The target is a DUF2171 domain-containing protein from Acinetobacter.

Target sequence: MTTINVENIKSHADVIASCGTKVGEVDHLQGSDQIKLTKHGDGHHHLIPVSWVGEITDNKIVLTKDSQEVKDTWVEV

Starting nanobody, numbered sequentially along the chain: EVQLVESGGGLVQPGGSLRLSCAASGFSIRYAGLSWVRQAPGKGLEWIGTIYILGKTDYNPSLKSLVTISRDNSKNTLYLQMNSLRAEDTATYYCAAYSYLYDYYSGESADYWGQGTTVTVSS

A model of the two together, with the target as the first chain:
């Protein structure tokens, strides 16, 4: 369980892995526990769980996972 | 105008300690992963460790007991504390920062590197 307030997960926020790599931008919350990321150069959306969020500040969402973990385990849609 | 500038290198006796600094300018380290890497004369690059945005650290296992990485976001500065130095720790020490990039296909690579600071461990 995360202490993150999901209302603070805003459309267009940058999603940054713990290592500093941007892995996407928020498209929208999907349900109460998934974040759908916008398409990027590969033409796909990805889903990540809200439980990966470690910090929300300004218009940025910082994940607890590094970019390799994210890319290895996120869901392509 | 983006720069990383290492400092604090010099001559130190075996068993001694040094603290290296890496001052960043032209960007904020607040949202950057930061690493220390070293290169001994005639050798390749050796990763020392990484401090992540949320403060977690990860270290080269062979160096873990000798080094501590910290960051001070308010001073835009990364630090490397080294203890119990040995002759084999003689090297040029570099800091590196990953600016955040949206790049689905490329691996992780540092976008910015300092010029290095030289540490010599000798009697």
């Amino acid at each position: 369980m995360t202490t993150i307030n999901v209302e603070n997960i805003k459309s267009h926020a940058d999603v940054i892995a713990s290592c500093g790599t941007k892995v996407g931008e928020v498209d929208h919350l999907q349900g109460s526990d998934q974040i759908k990321l916008t398409k990027h150069g590969d033409g796909h959306h990805h889903l990540i769980p809200v439980s990966w969020v470690g910090e929300i500040t300004d218009n940025k969402i910082v994940l607890t996972k590094d970019s390799q973990e994210v890319k290895d385990t996120w869901v392509e849609v | 105008e983006v720069q990383l500038v290492e400092s604090g290198g010099g001559l130190v006796q075996p068993g001694g300690s040094l603290r290296l600094s890496c001052a960043a300018s032209g960007f904020s380290i607040r949202y950057a992963g930061l690493s220390w890497v070293r290169q001994a004369p005639g050798k390749g690059l050796e990763w020392i460790g990484t401090i992540y945005i949320l403060g977690k650290t990860d270290y080269n296992p062979s160096l873990k007991s000798l080094v501590t990485i910290s960051r001070d976001n308010s001073k835009n500065t990364l630090y490397l504390q080294m203890n119990s130095l040995r002759a084999e720790d003689t090297a040029t020490y570099y800091c590196a920062a990953y600016s955040y990039l949206y790049d689905y296909y490329s691996g992780e690579s540092a976008d910015y590197w300092g010029q290095g600071t030289t540490v010599t461990v000798s009697s």

Every structure and every effect on binding here is a computer prediction, not a measurement.

Suppose we mutate the binder's leucine 101 to isoleucine, in CDR3: what happens to binding? It is predicted to weaken, so the starting design remains our reference. Neither side chain keeps steady contact with the target. The binder's Arg30 even gains a hydrogen bond to target Thr57, so the contacts do not explain the loss.

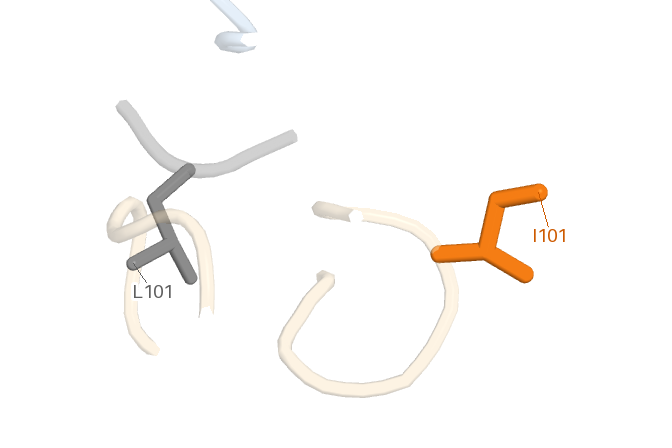
Leucine 101 (gray) to isoleucine (orange), with the old binder overlaid on the new pose; target residues, otherwise blue, are too distant to appear. Here and below, any dashes link polar atoms that lie close in one sampled model; the description keeps to bonds found in a majority of the models.

Does changing leucine 101 to asparagine hurt the binder? Yes, predicted binding falls. This polar side chain also finds no lasting partner. Elsewhere, binder Tyr104 settles against target Val23 and His40, and binder Tyr105 against His40, while binder Tyr31 leaves target Ile16. That may be a poor trade, and we keep the leucine.

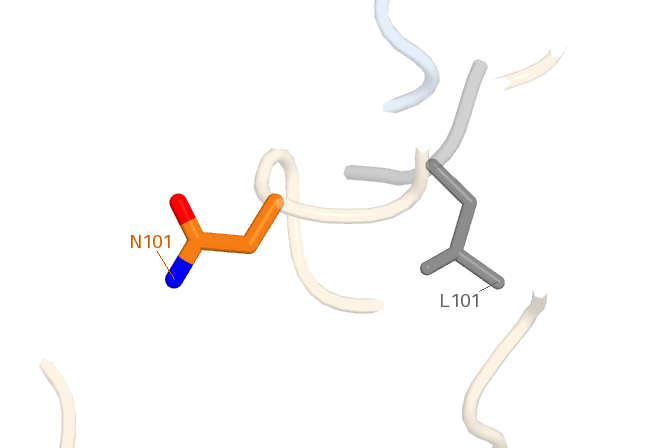
Leucine 101 to asparagine, with the old binder overlaid on the new pose and no target residue near enough to draw.

Would you say that arginine 30 to glycine, in CDR1, makes a better or a worse binder? A far worse one, by prediction. Arg30 forms a salt bridge with target Glu55, whereas the mutant cannot be placed reliably on the target. Glycine removes the positive charge and loosens the backbone, and either could matter.

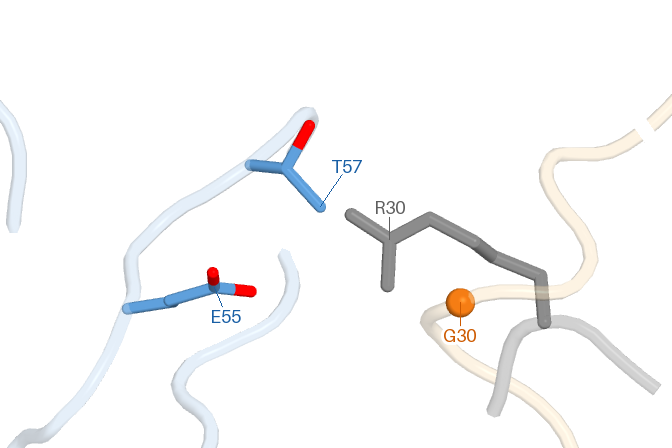
Arginine 30 to glycine, with target Glu55 and Thr57.

Does tyrosine 98 to histidine, in CDR3, do anything to binding at all? Yes, it greatly strengthens predicted binding. The tyrosine only grazes target Cys19 and Gly20. Histidine rests against both, and against Thr21, to which it also hydrogen bonds, so a smaller polar ring seems to suit this target loop. Meanwhile binder Arg30 gains a hydrogen bond to target Thr57, binder Ser109 gains one to the backbone of target Lys22, and binder Ile53 loses its packing with Gly20. This mutant becomes the reference.

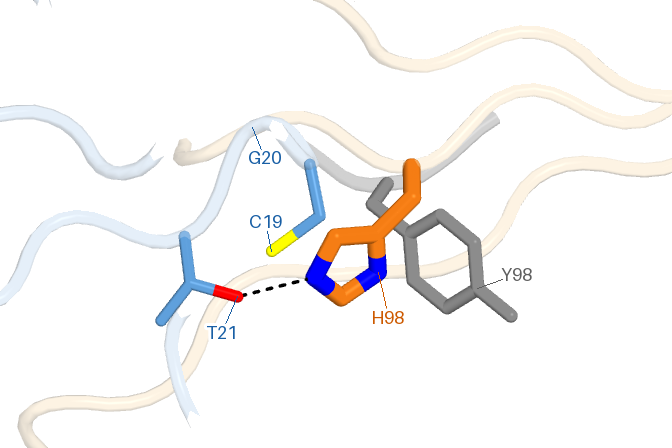
Tyrosine 98 to histidine, with target Cys19, Gly20 and Thr21.

What would you predict for target engagement if we change serine 109 to asparagine, also in CDR3? Computed engagement hardly moves. Asparagine preserves the hydrogen bond to the backbone of target Lys22, adds one to that of Gly20 and leans on Thr21. Extra contacts need not bring a gain, and the reference keeps its serine.

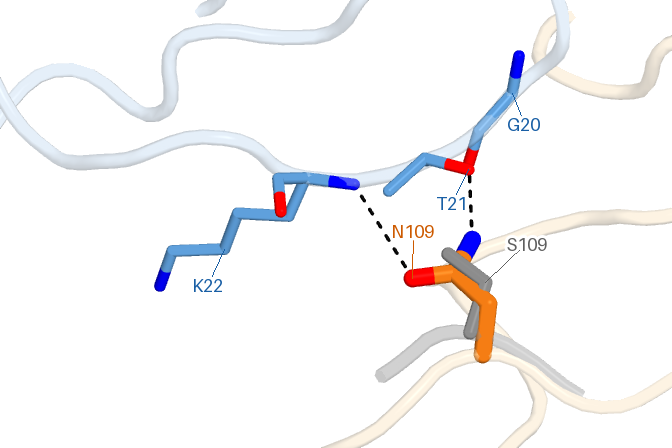
Serine 109 to asparagine, with target Gly20, Thr21 and Lys22.

Does leucine 54 to isoleucine, in CDR2, improve the fit at the interface? No, modelled binding worsens sharply. Leucine lies across the target's strand residues Gly54, Glu55 and Val62, along with nearby Thr64. Isoleucine retains only Val62 and Thr64. It is just as large but branches closer to the backbone, which suggests that this patch is particular about shape.

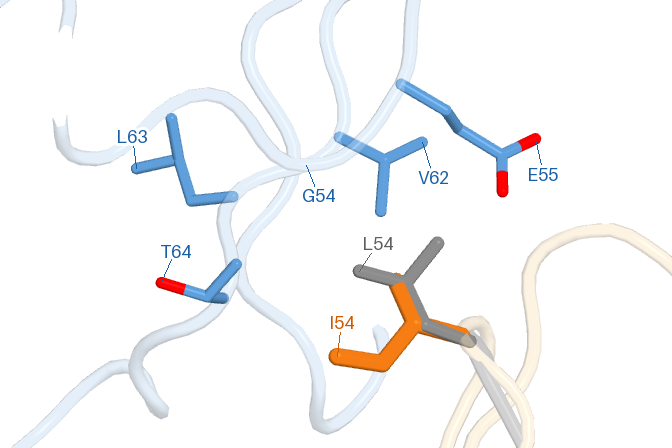
Leucine 54 to isoleucine, with target Gly54, Glu55, Val62, Leu63 and Thr64.

Suppose we take serine 99 to isoleucine, in CDR3: how does binding respond? It is expected to become much weaker. Serine just brushes target Gly20, and the mutant has no dependable bound arrangement. Perhaps a bulky, branched side chain disturbs its binder neighbors His98 and Tyr100, which both grip the target.

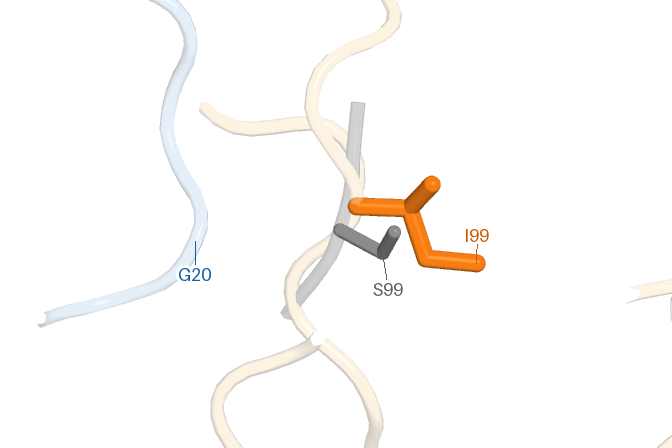
Serine 99 to isoleucine, with target Gly20.

Does mutating the binder's leucine 54 to tryptophan harm binding? Yes, severely, according to the prediction. Where leucine covers the patch around target Glu55 and Val62, tryptophan yields no convincing complex. Its ring system is probably too large, and as with isoleucine, being hydrophobic is not enough.

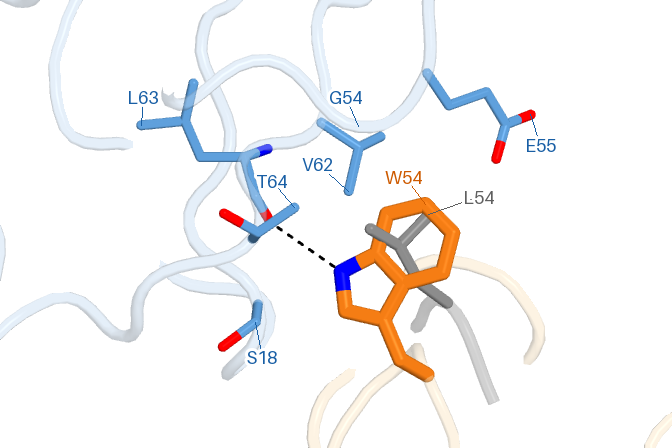
Leucine 54 to tryptophan, with target Ser18, Gly54, Glu55, Val62, Leu63 and Thr64.

How would you judge tyrosine 31 to valine, in CDR1: a better binder or a worse one? The predicted binder is much worse. In the reference, Tyr31 lies against target Ile16, Lys60 and Val62, and hydrogen bonds to Asp58 and the backbone of Thr57. With valine, the binder's placement becomes uncertain. A short side chain without a hydroxyl presumably cannot span these partners.

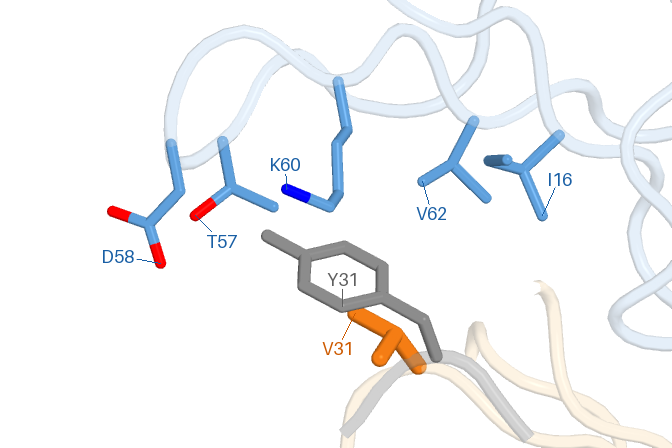
Tyrosine 31 to valine, with target Ile16, Thr57, Asp58, Lys60 and Val62.

Does glutamate 108 to tyrosine, in CDR3, make any difference? Yes, predicted binding improves. Neither residue holds a steady contact with the target, so the contacts offer no explanation. Removing a negative charge near an acidic target might help, as might a change in the loop's preferred shape, but both are guesses. Tyr108 joins His98 in the reference.

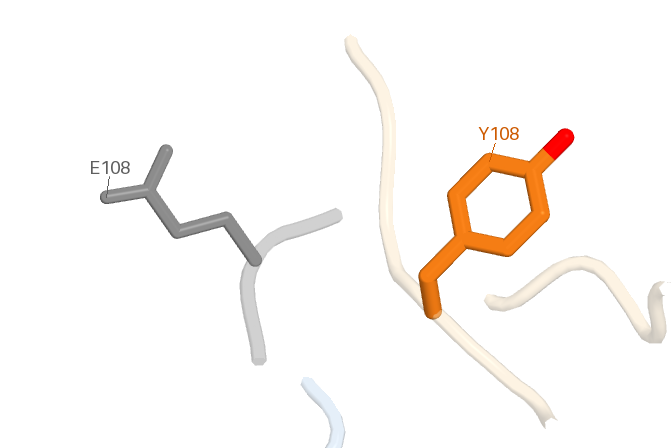
Glutamate 108 to tyrosine, with the old binder overlaid on the new pose and no target residue near enough to draw.

What consequence do you expect from changing the binder's serine 109 to glycine? Predicted engagement stays about the same. The serine's hydrogen bonds to the target backbone, now at Gly20 and Lys22, disappear. Possibly in compensation, binder Tyr108 gains packing and a backbone hydrogen bond with Lys22, and binder Leu101 meets target Lys60. The reference is unchanged.

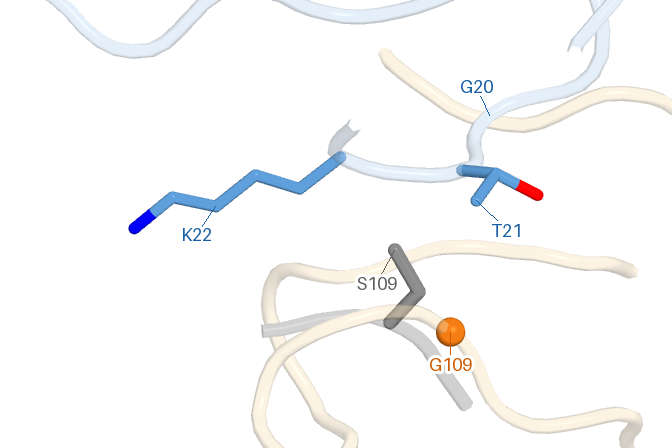
Serine 109 to glycine, with target Gly20, Thr21 and Lys22.

Does tyrosine 100 to histidine make CDR3 a closer match for the target? No, computed binding drops steeply. Histidine keeps the packing with target Ile16, Lys22 and Lys60, and the backbone hydrogen bond with Gly20. It loses both the packing and the hydrogen bond with Asp14, so tyrosine's longer reach to that residue appears important.

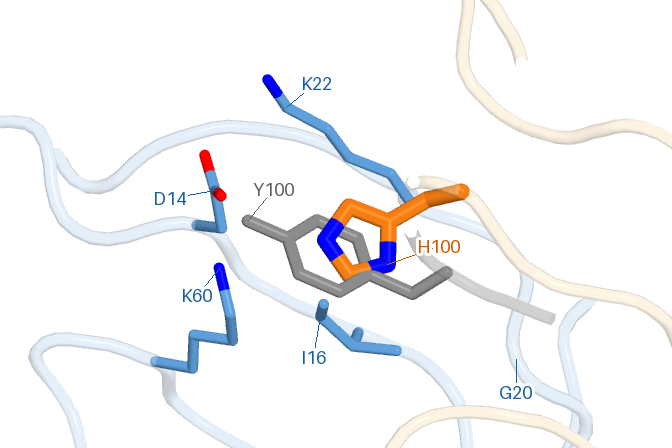
Tyrosine 100 to histidine, with target Asp14, Ile16, Gly20, Lys22 and Lys60.

Does histidine 98 to asparagine cost the binder anything? Yes, binding is predicted to weaken. Asparagine still hydrogen bonds to target Thr21 and adds a bond to the backbone of Cys19, but the ring's packing along Cys19, Gly20 and Thr21 is gone. Hydrogen bonds apparently do not replace that close fit.

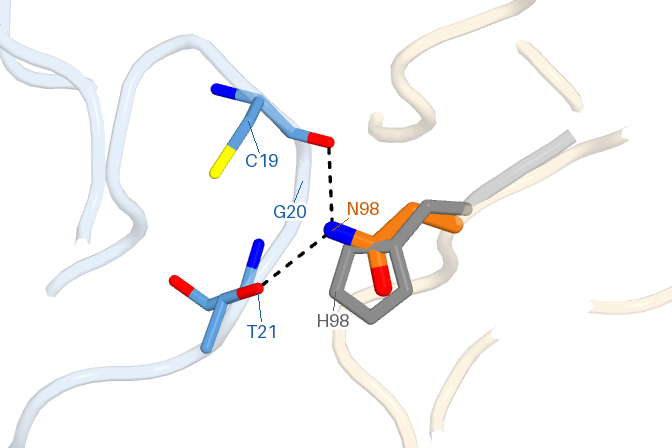
Histidine 98 to asparagine, with target Cys19, Gly20 and Thr21.

Can you tell whether isoleucine 53 to asparagine, in CDR2, leaves us with a better or a worse binder? A far worse one is predicted. Ile53 nestles against target Ser18 and Val62 while its backbone hydrogen bonds to that of Ser18. The mutant finds no trustworthy position on the target, plausibly because a polar amide is a poor substitute for that hydrophobic contact.

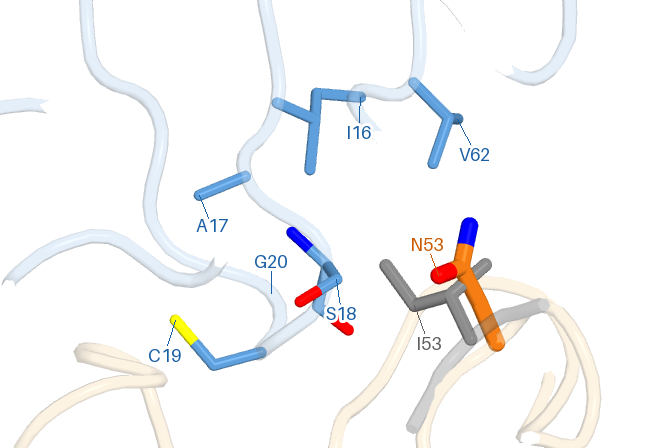
Isoleucine 53 to asparagine, overlaid on the earlier design's pose, with target Ile16 through Gly20 and Val62.

Suppose we change glycine 33 to proline, in CDR1: what becomes of binding? It is expected to weaken greatly. Gly33 shares a backbone hydrogen bond with target Cys19, and with proline no well-defined complex emerges. Proline lacks an amide hydrogen, restricts the backbone and adds bulk, any of which could spoil so close an approach.

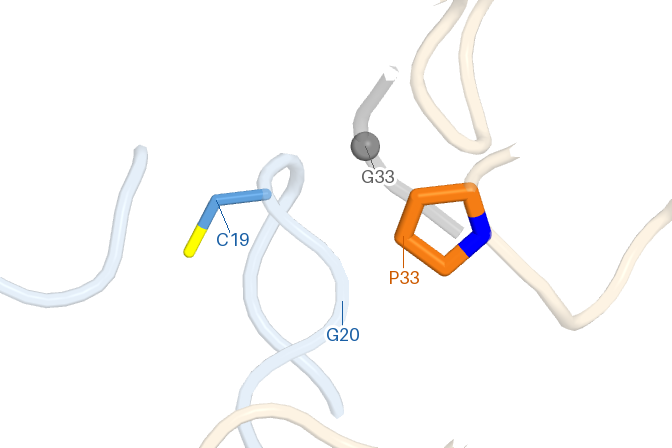
Glycine 33 to proline, with target Cys19 and Gly20.

Does mutating the binder's histidine 98 to aspartate have any effect? Yes, a large loss of predicted binding. Histidine fits along target Cys19, Gly20 and Thr21, while this mutant's binding mode is unresolved. Aspartate gives up the ring and brings a negative charge that is probably costly to bury against this uncharged stretch.

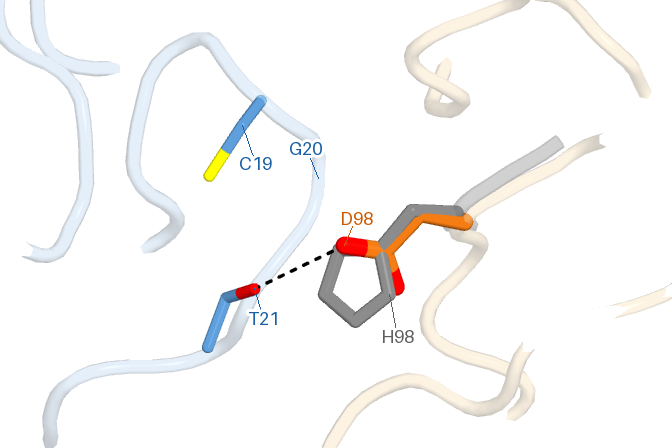
Histidine 98 to aspartate, with target Cys19, Gly20 and Thr21.

The best design overall carries tyrosine 98 to histidine and glutamate 108 to tyrosine, and is predicted to bind far better than the starting nanobody.

Final sequence: EVQLVESGGGLVQPGGSLRLSCAASGFSIRYAGLSWVRQAPGKGLEWIGTIYILGKTDYNPSLKSLVTISRDNSKNTLYLQMNSLRAEDTATYYCAAHSYLYDYYSGYSADYWGQGTTVTVSS

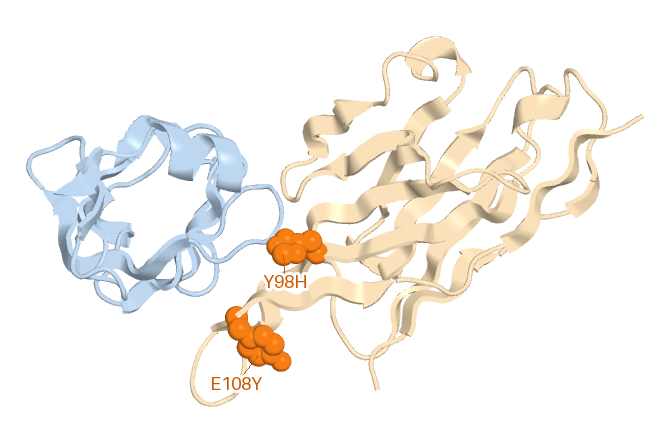
The final complex, with the target pale blue, the binder pale orange and the side chains that differ from the start as orange spheres.

So what does this target want from a binder? Along its loop from Ser18 to Lys22, the predictions favor backbone hydrogen bonds from binder Gly33, Ile53 and Tyr100, with Tyr52 alongside. At binder position 98 they favor histidine, a compact ring that both packs and hydrogen bonds. Over the target's strands, they favor the long aromatic side chains of binder Tyr31 and Tyr100, the latter reaching target Asp14. They also favor hydrophobic Ile53 and precisely shaped Leu54 against target Val62, and a positive Arg30 opposite target Glu55.

Among the binder's peripheral positions, 109 tolerates asparagine or glycine, while tyrosine is preferred to glutamate at 108 and leucine fares best at 101, for unclear reasons. The predictions argue against proline at 33, branched bulk at 99, a polar amide at 53, a reshaped or enlarged side chain at 54, losing the ring at 98, and shortening the side chains at 30, 31 or 100.